# Side-chain choices in a nanobody against a SnoaL-like protein

An aspartate stands out in the binding site of this bacterial SnoaL-like domain-containing protein. It lies on a strand near a group of hydrophobic residues, and in the starting nanobody a CDR2 lysine reached in to meet its charge. Nothing was tested in the laboratory: all structures and effects on binding are computed predictions.

Target: MRPLIDRYIDAYNRIDVDAMLLTLHPAIVFENHAGGQRTLRTEGLLDFDRLARSTQPLFSARRQVITAYREQGDTAWAEIQFDGIFAIDLPNGIRAGQRIAMPGRSEYRVFDGLLVYIADHSA

Starting nanobody: QLQLVESGGGLVQAGGSMRLSCAASGSTFDLLAGWHRQAPGKQRELVAAILLKYIQYDDSVKGRFTISRDNTKNTVYLQMNSLKVEDTAVYYCARSILGKVTEAYWGQGTQVTVSS

Predicted starting complex, target first:
Amino acid sequence: MRPLIDRYIDAYNRIDVDAMLLTLHPAIVFENHAGGQRTLRTEGLLDFDRLARSTQPLFSARRQVITAYREQGDTAWAEIQFDGIFAIDLPNGIRAGQRIAMPGRSEYRVFDGLLVYIADHSA
Amino acid sequence: QLQLVESGGGLVQAGGSMRLSCAASGSTFDLLAGWHRQAPGKQRELVAAILLKYIQYDDSVKGRFTISRDNTKNTVYLQMNSLKVEDTAVYYCARSILGKVTEAYWGQGTQVTVSS
């Protein structure tokens, strides 16, 4: 399952939504968690696609790097280092060109050779 | 058209707690949601924001305030604990719609008054 996750992350890092979608099961559930709470959830390819395309303009560069990895059965857990450069000014005070770097964790599940669940966690 | 309904404000003693709510009417998939406040004679300032998996707090409220959202109710919350007189302000919900993250819709504001 690591090669599938690597393809997803590589597409993510290239900001290539079409390539990301090719790794996903039609029943994909995607979640963001921050501070111990779920801040976002999508169900199915259409909602994932809509979210992914709406986030494309936020970054001029983004990168996830797996720093630790474990899998058991159909589930994998990865420690992630995230680095990004924002492309635009935002109402919360973020400025174009501003950098962000943070550790995180991701959980993946696979069904029929495709990612059916992705949860990204940050502090 | 996006409309925001804020609730939960009022009078509270210092050291107390209060929870603000911001429900969005209509179906929306906003990427940036947050709370700002404006005290009399001061400029409006950011209190807390959620952008995707990132949460941001003003230093003056870290550890005391918690922003959260419930996507099934399309609602954003601000839990305020250990309130101080300095937290007295009108609190505004701000949310950005999908595809126009640089533009924010603002609520009407809700007064929070912290008495000593």

Numbering runs sequentially along each chain rather than by an antibody scheme, and residues belong to the nanobody unless marked as the target's. Each candidate was made from the template, meaning the best design up to that point.

## 1. K53R

K53, the CDR2 lysine, formed a salt bridge with target D120, touched target N32 and made a backbone hydrogen bond to target S122. Changing it to arginine was predicted to be neutral, so the template stayed. Arginine kept the salt bridge and hydrogen bond while resting against target D120 and S122. Either long, positive side chain apparently suited the aspartate.

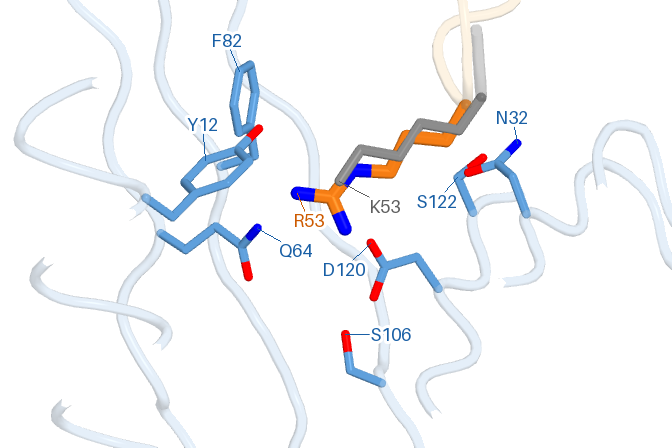
K53R, with the old side chain in gray, the new one in orange, and target residues including N32, D120 and S122 in blue. The close-ups each come from a single predicted structure, whose polar contacts are dashed; the description keeps to bonds found in a majority of the models.

## 2. Y54T

Y54 in CDR2 lay against target I100 and M102. With threonine in its place, the candidate ranked far lower and could not be placed reliably on the target. Threonine was probably too short to cover the hydrophobic surface that the ring had reached.

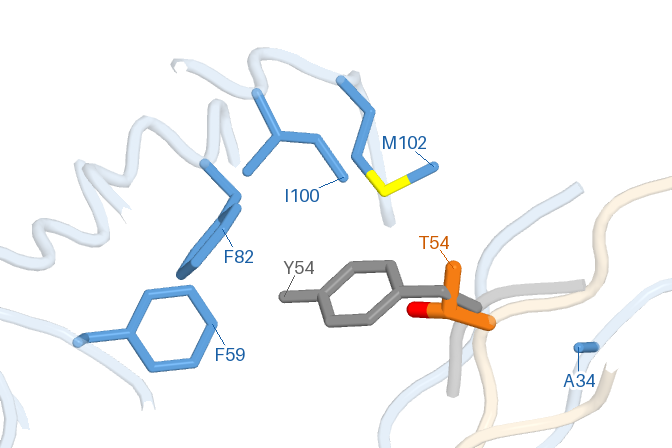
Y54T laid onto the template's pose, near target F59, F82, I100 and M102.

## 3. F29V

Valine replaced F29, a CDR1 residue that touched target T42. The candidate ranked about level with the template and was not adopted. Valine made no consistent contact, which suggests that the ring's contact had contributed little.

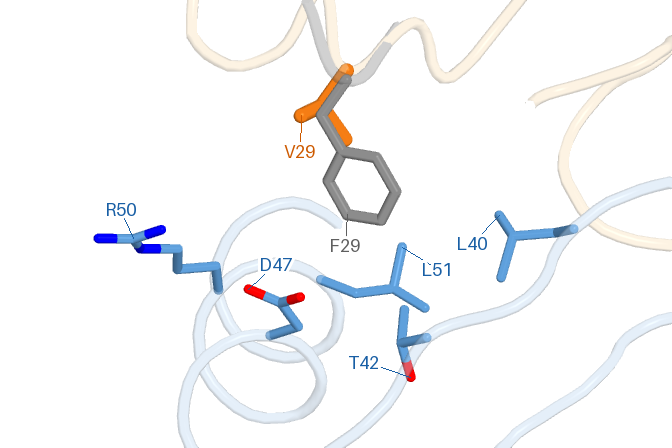
F29V beside target L40, T42 and L51.

## 4. K53P

Proline took the place of K53, the partner of target D120, N32 and S122. This was predicted to impair binding, and no dependable complex emerged. Proline has neither a positive charge nor a backbone NH, and it restricts loop shape; any of these could have mattered.

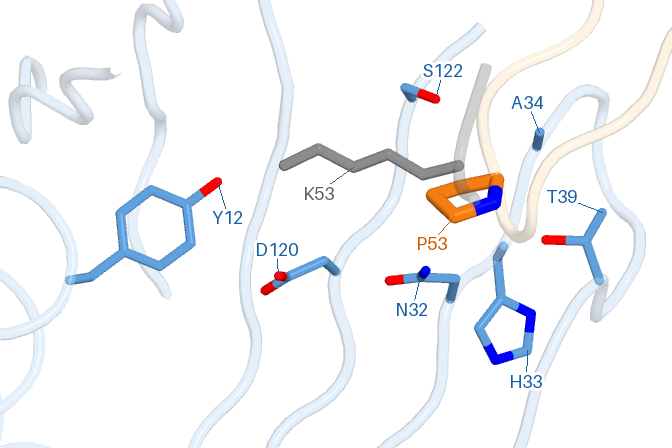
K53P superimposed on the template's pose, with target N32, D120 and S122.

## 5. I55P and A104V

I55 in CDR2, which touched target A34, became proline, while A104 in CDR3, which touched target P91, became valine. The pair was computed to be unfavorable and left the binding geometry uncertain. Proline may have distorted CDR2, or valine may have crowded a close contact, but the effects could not be separated.

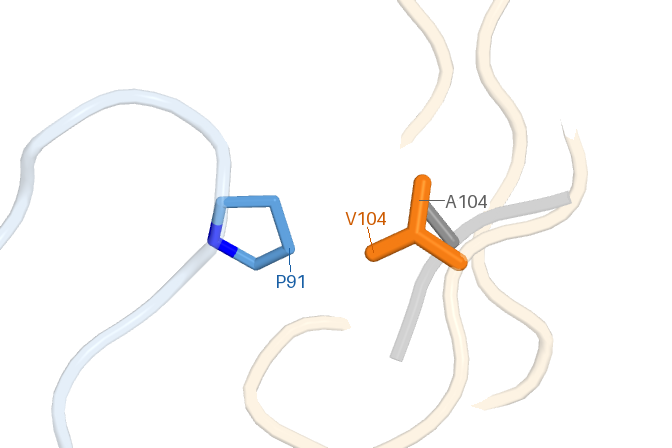
A104V laid onto the template's pose, next to target P91.

## 6. L51W

The nanobody's L51, in CDR2, rested on target F86. Enlarging it to tryptophan was expected to reduce affinity. No trustworthy structure resulted, although a plausible reading is that this hydrophobic spot lacked room for an indole ring.

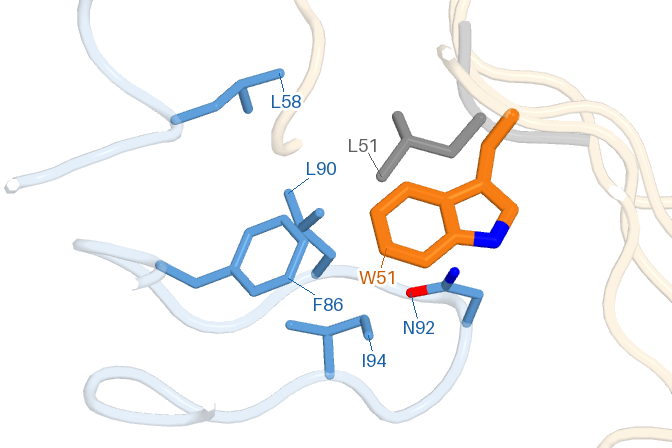
L51W among target L58, F86, L90 and I94.

## 7. G99D

G99 in CDR3, which had no lasting contact with the target, became aspartate. The change was predicted to be beneficial, and this candidate became the template. Aspartate made no lasting contact either, so the interface did not explain the gain. Replacing a flexible glycine may have steadied the loop.

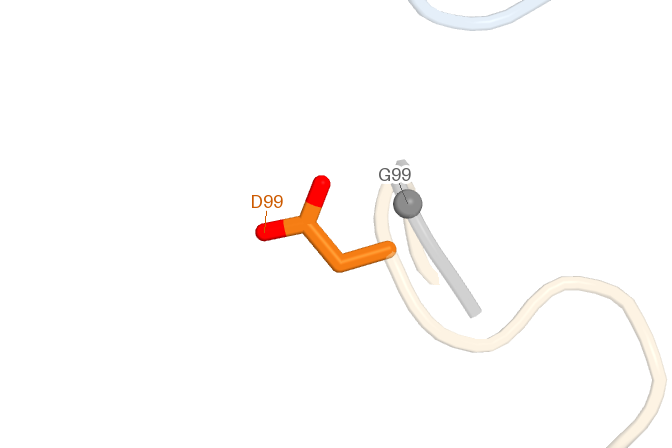
G99D, with no target residue close enough to be drawn.

## 8. L32I and L52I

Two leucines became isoleucines. L32 in CDR1 had touched target P91 and N92, while L52 in CDR2 had touched target T55 and made a backbone hydrogen bond to target T39. The result was computed to be strongly unfavorable, with no reliable placement of the nanobody. Isoleucine has the same size as leucine but branches nearer the backbone, which may have spoiled the fit at either position.

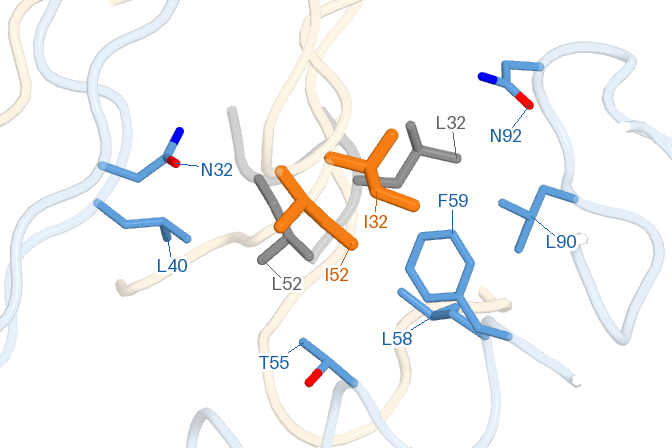
L52I and L32I, with target T55, L58, L90 and N92.

## 9. L31V and T102Y

Valine replaced L31 of CDR1, which touched target S54, and tyrosine replaced T102 of CDR3, which touched target I88. The candidate ranked lower. V31 only grazed target L40, L51 and T55, while Y102 stayed on target I88. Elsewhere, K53 settled against target D120 and V101 lost target L90. Shorter reach in CDR1 or added bulk in CDR3 could have been responsible.

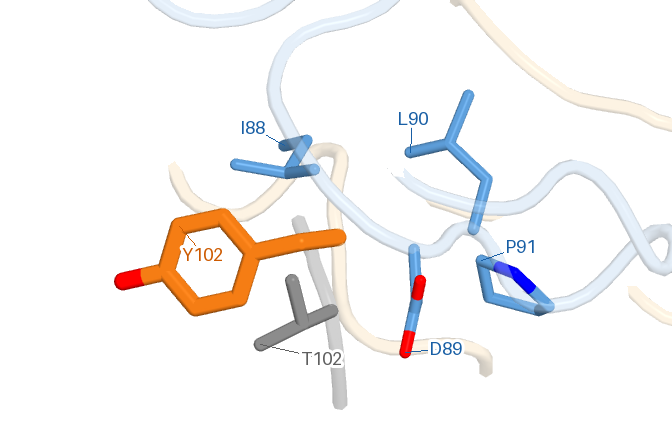
T102Y beside target I88, D89, L90 and P91.

## 10. K53R and Y54F

Arginine again replaced K53, the partner of target D120, N32 and S122, while Y54, lying on target I100 and M102, lost its hydroxyl. Together the changes were predicted to improve binding, and both entered the template.

R53 lay against target N32 and D120, with a hydrogen bond to target Y12 and a backbone hydrogen bond to target N32. F54 touched target F59, F82, I100 and M102. Such nonpolar surroundings would plausibly favor a ring with no hydroxyl to bury. K53R alone had been neutral, which pointed toward Y54F, although the two could have cooperated.

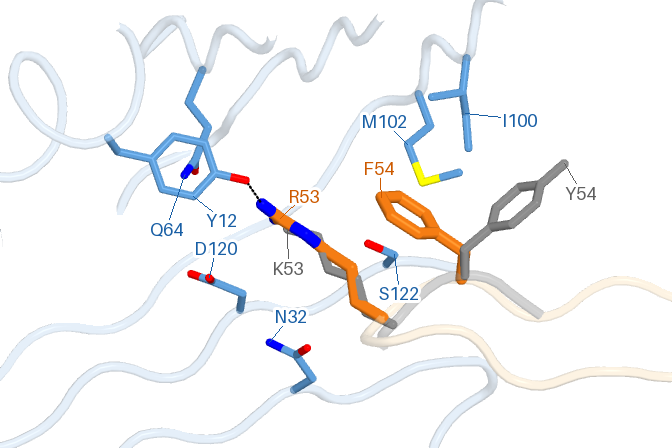
K53R and Y54F, with target Y12, N32, I100, M102 and D120.

## 11. D30S and R53G

D30 in CDR1, which had no regular target partner, became serine, and R53, which engaged target Y12, N32 and D120, became glycine. This was predicted to be highly deleterious, and the complex could not be modelled with confidence. Removing the arginine side chain seemed the likelier cause, but an effect of D30S was not excluded.

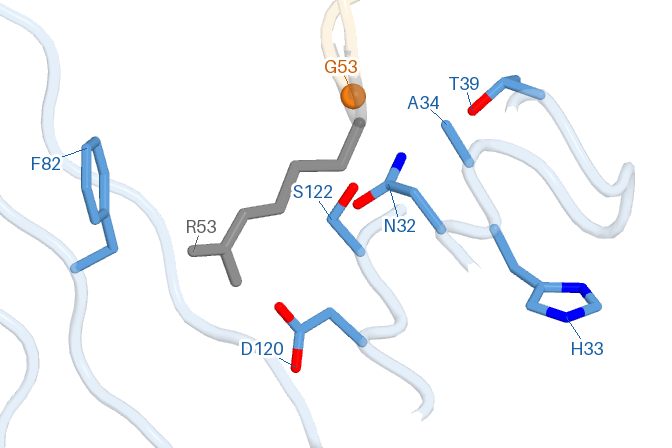
R53G near target N32, D120 and S122.

## 12. R53L and L98H

Leucine replaced R53 beside target Y12, N32 and D120, and histidine replaced L98 of CDR3 beside target S54. The changes were expected to reduce affinity.

L53 still touched target N32 and made backbone hydrogen bonds to target N32 and S122, but no longer engaged target Y12 or D120. H98 found no stable partner. The nanobody's L51 gained target L90, while L31 lost target T55 and framework L46 lost target N92. Backbone bonds may have been unable to compensate for the missing charge, though L98H could also account for the decline.

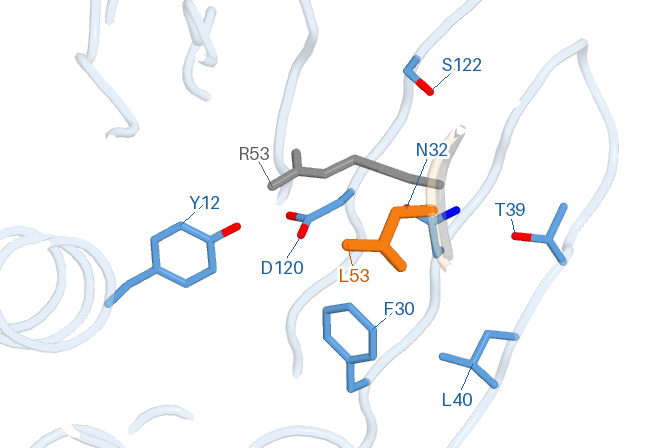
R53L among target Y12, N32, D120 and S122.

## 13. V101Y

V101 in CDR3 sat against target L58 and L90. With tyrosine there, the candidate ranked higher and became the template. Y101 contacted target S54, I88 and L90 and formed a hydrogen bond to the backbone of target S54. L98 also gained target R50, while L52 lost target T55. The longer side chain probably helped by spanning from a target helix to a target loop while finding a partner for its hydroxyl.

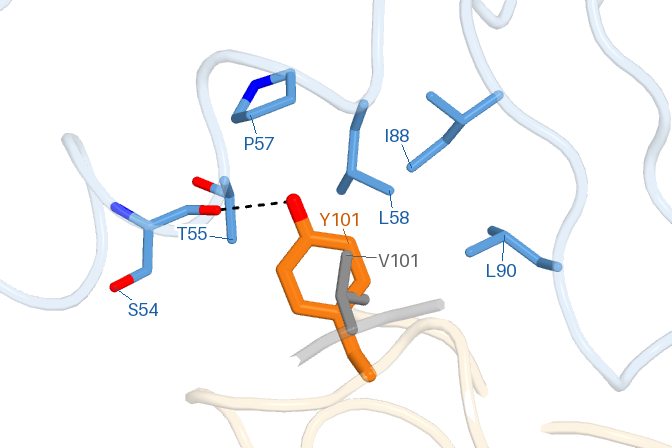
V101Y with target S54, L58, I88 and L90.

## 14. Q56H and T102F

Q56 in CDR2, hydrogen-bonded to target N92, became histidine. T102, which brushed the target loop from I88 to P91, became phenylalanine. The pair was predicted to impair binding severely, and no credible arrangement was found. Histidine may have missed the glutamine's hydrogen bond, or a ring at 102 may have disturbed CDR3. Both candidates with an aromatic residue at 102 ranked lower, but each carried another change.

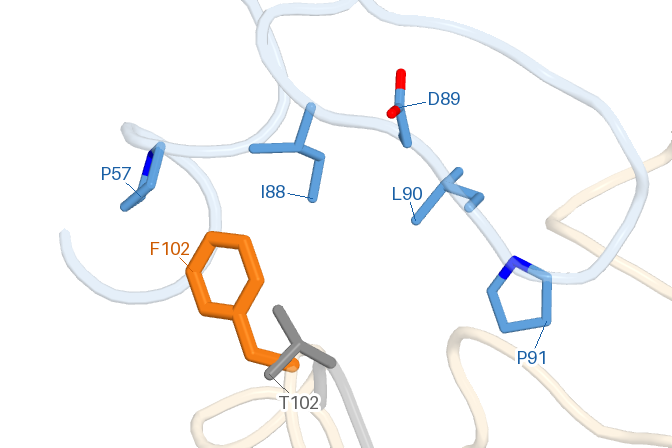
T102F near target P57 and the loop from I88 to P91.

## 15. L31I

L31, which in this template touched target T55, became isoleucine. The change was computed to be favorable and was carried forward. I31 made only light contact with target L51 and T55. Meanwhile, the nanobody's own L51 gained target L90, and R53 lost its hydrogen bond to target Y12. These contacts gave no clear explanation, though a small shift in how the loops were seated is possible.

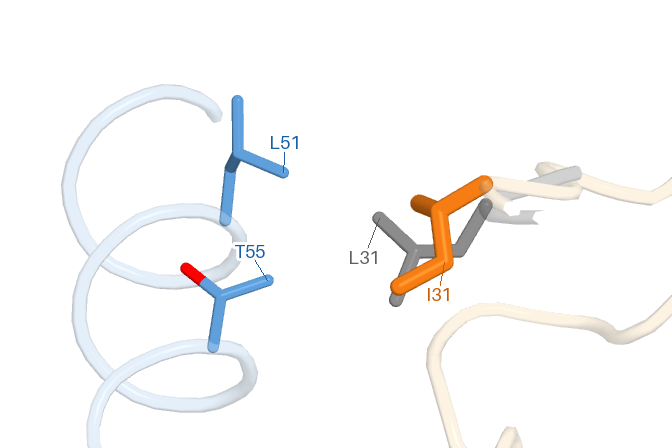
L31I beside target L51 and T55.

## 16. F54Y

This change restored the hydroxyl to F54, which lay against target F82, I100 and M102. It was predicted to be deleterious, so phenylalanine stayed. Tyrosine kept those contacts and added target F59, and D99 gained a hydrogen bond to target S54. Extra contacts thus did not guarantee a higher rank. Because the hydroxyl was the only difference, the result supported the idea that burying it here carried a cost.

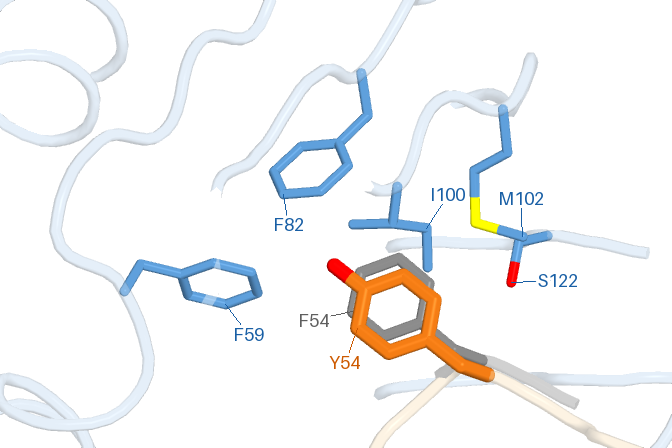
F54Y among target F59, F82, I100 and M102.

## 17. L51V

The nanobody's L51, in contact with target F86 and L90, was shortened to valine. The candidate ranked far below the template. V51 lost target F86 and only skimmed target L90 and N92; L32 lost target P91, while L52 gained target L58. Since tryptophan had also ranked lower, this position appeared to need a side chain of about leucine's size.

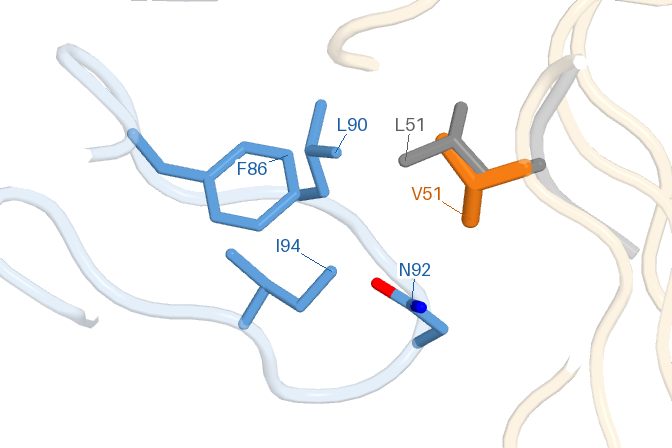
L51V with target F86, L90, N92 and I94.

## 18. I31L and L52V

I31, lightly touching target L51 and T55, reverted to leucine, and L52, with its backbone hydrogen bond to target T39, became valine. The combination was expected to reduce affinity greatly, and the template was retained.

L31 rested on target T55 and V52 kept its hydrogen bond. However, F29 lost target T42, and backbone hydrogen bonds disappeared between R53 and target N32 and between framework R69 and target Q37. The reversion undid an earlier gain, so valine could not take all the blame. Still, as in candidate 8, branching near the backbone at 52 may have displaced CDR2.

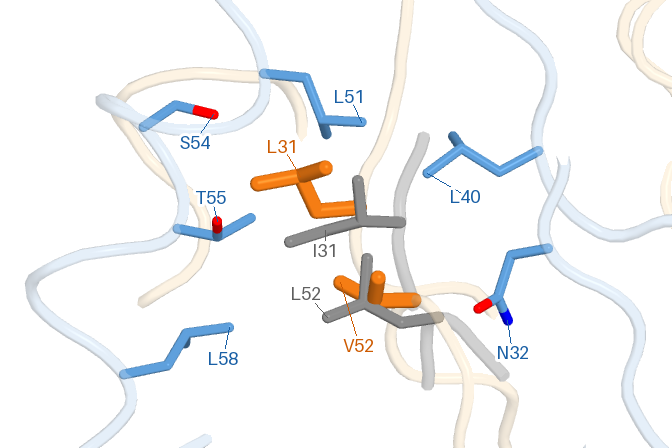
L52V and I31L, with target N32, L40, L51 and T55.

## The final design and what the target favors

The best design was candidate 15, which carried L31I, K53R, Y54F, G99D and V101Y. It ranked far higher than the starting nanobody, and its interface was predicted with confidence.

Final nanobody: QLQLVESGGGLVQAGGSMRLSCAASGSTFDILAGWHRQAPGKQRELVAAILLRFIQYDDSVKGRFTISRDNTKNTVYLQMNSLKVEDTAVYYCARSILDKYTEAYWGQGTQVTVSS

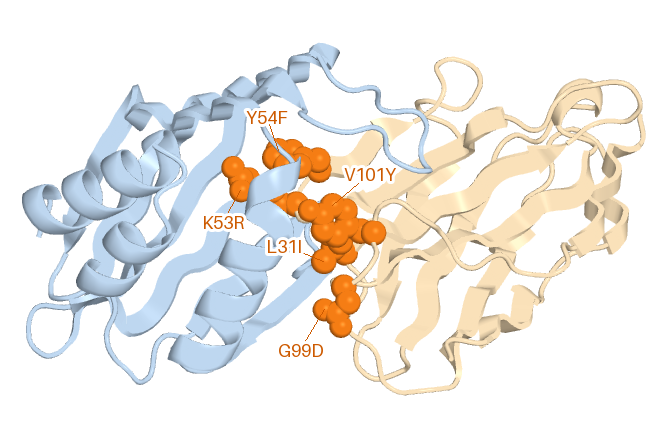
The whole final complex, with the target in pale blue, the nanobody in pale orange and the side chains that differ from the start as orange spheres.

CDR2 carried the core of the modelled interface. The predictions favored leucine at 51 against target F86 and L90, a long positive side chain at 53 facing target D120, and phenylalanine at 54 against target F82, I100 and M102. In CDR3 they favored tyrosine at 101, which joined hydrophobic contact to a hydrogen bond with the target backbone. Isoleucine at 31 and aspartate at 99 were also preferred, without a clear explanation from their contacts.

The predictions argued against shrinking or enlarging the leucine at 51, placing proline at 53, and either removing the ring at 54 or adding a hydroxyl to it. With less certainty, because the changes came in pairs, they favored keeping L32, L52, Q56 and L98 and avoiding an aromatic residue at 102.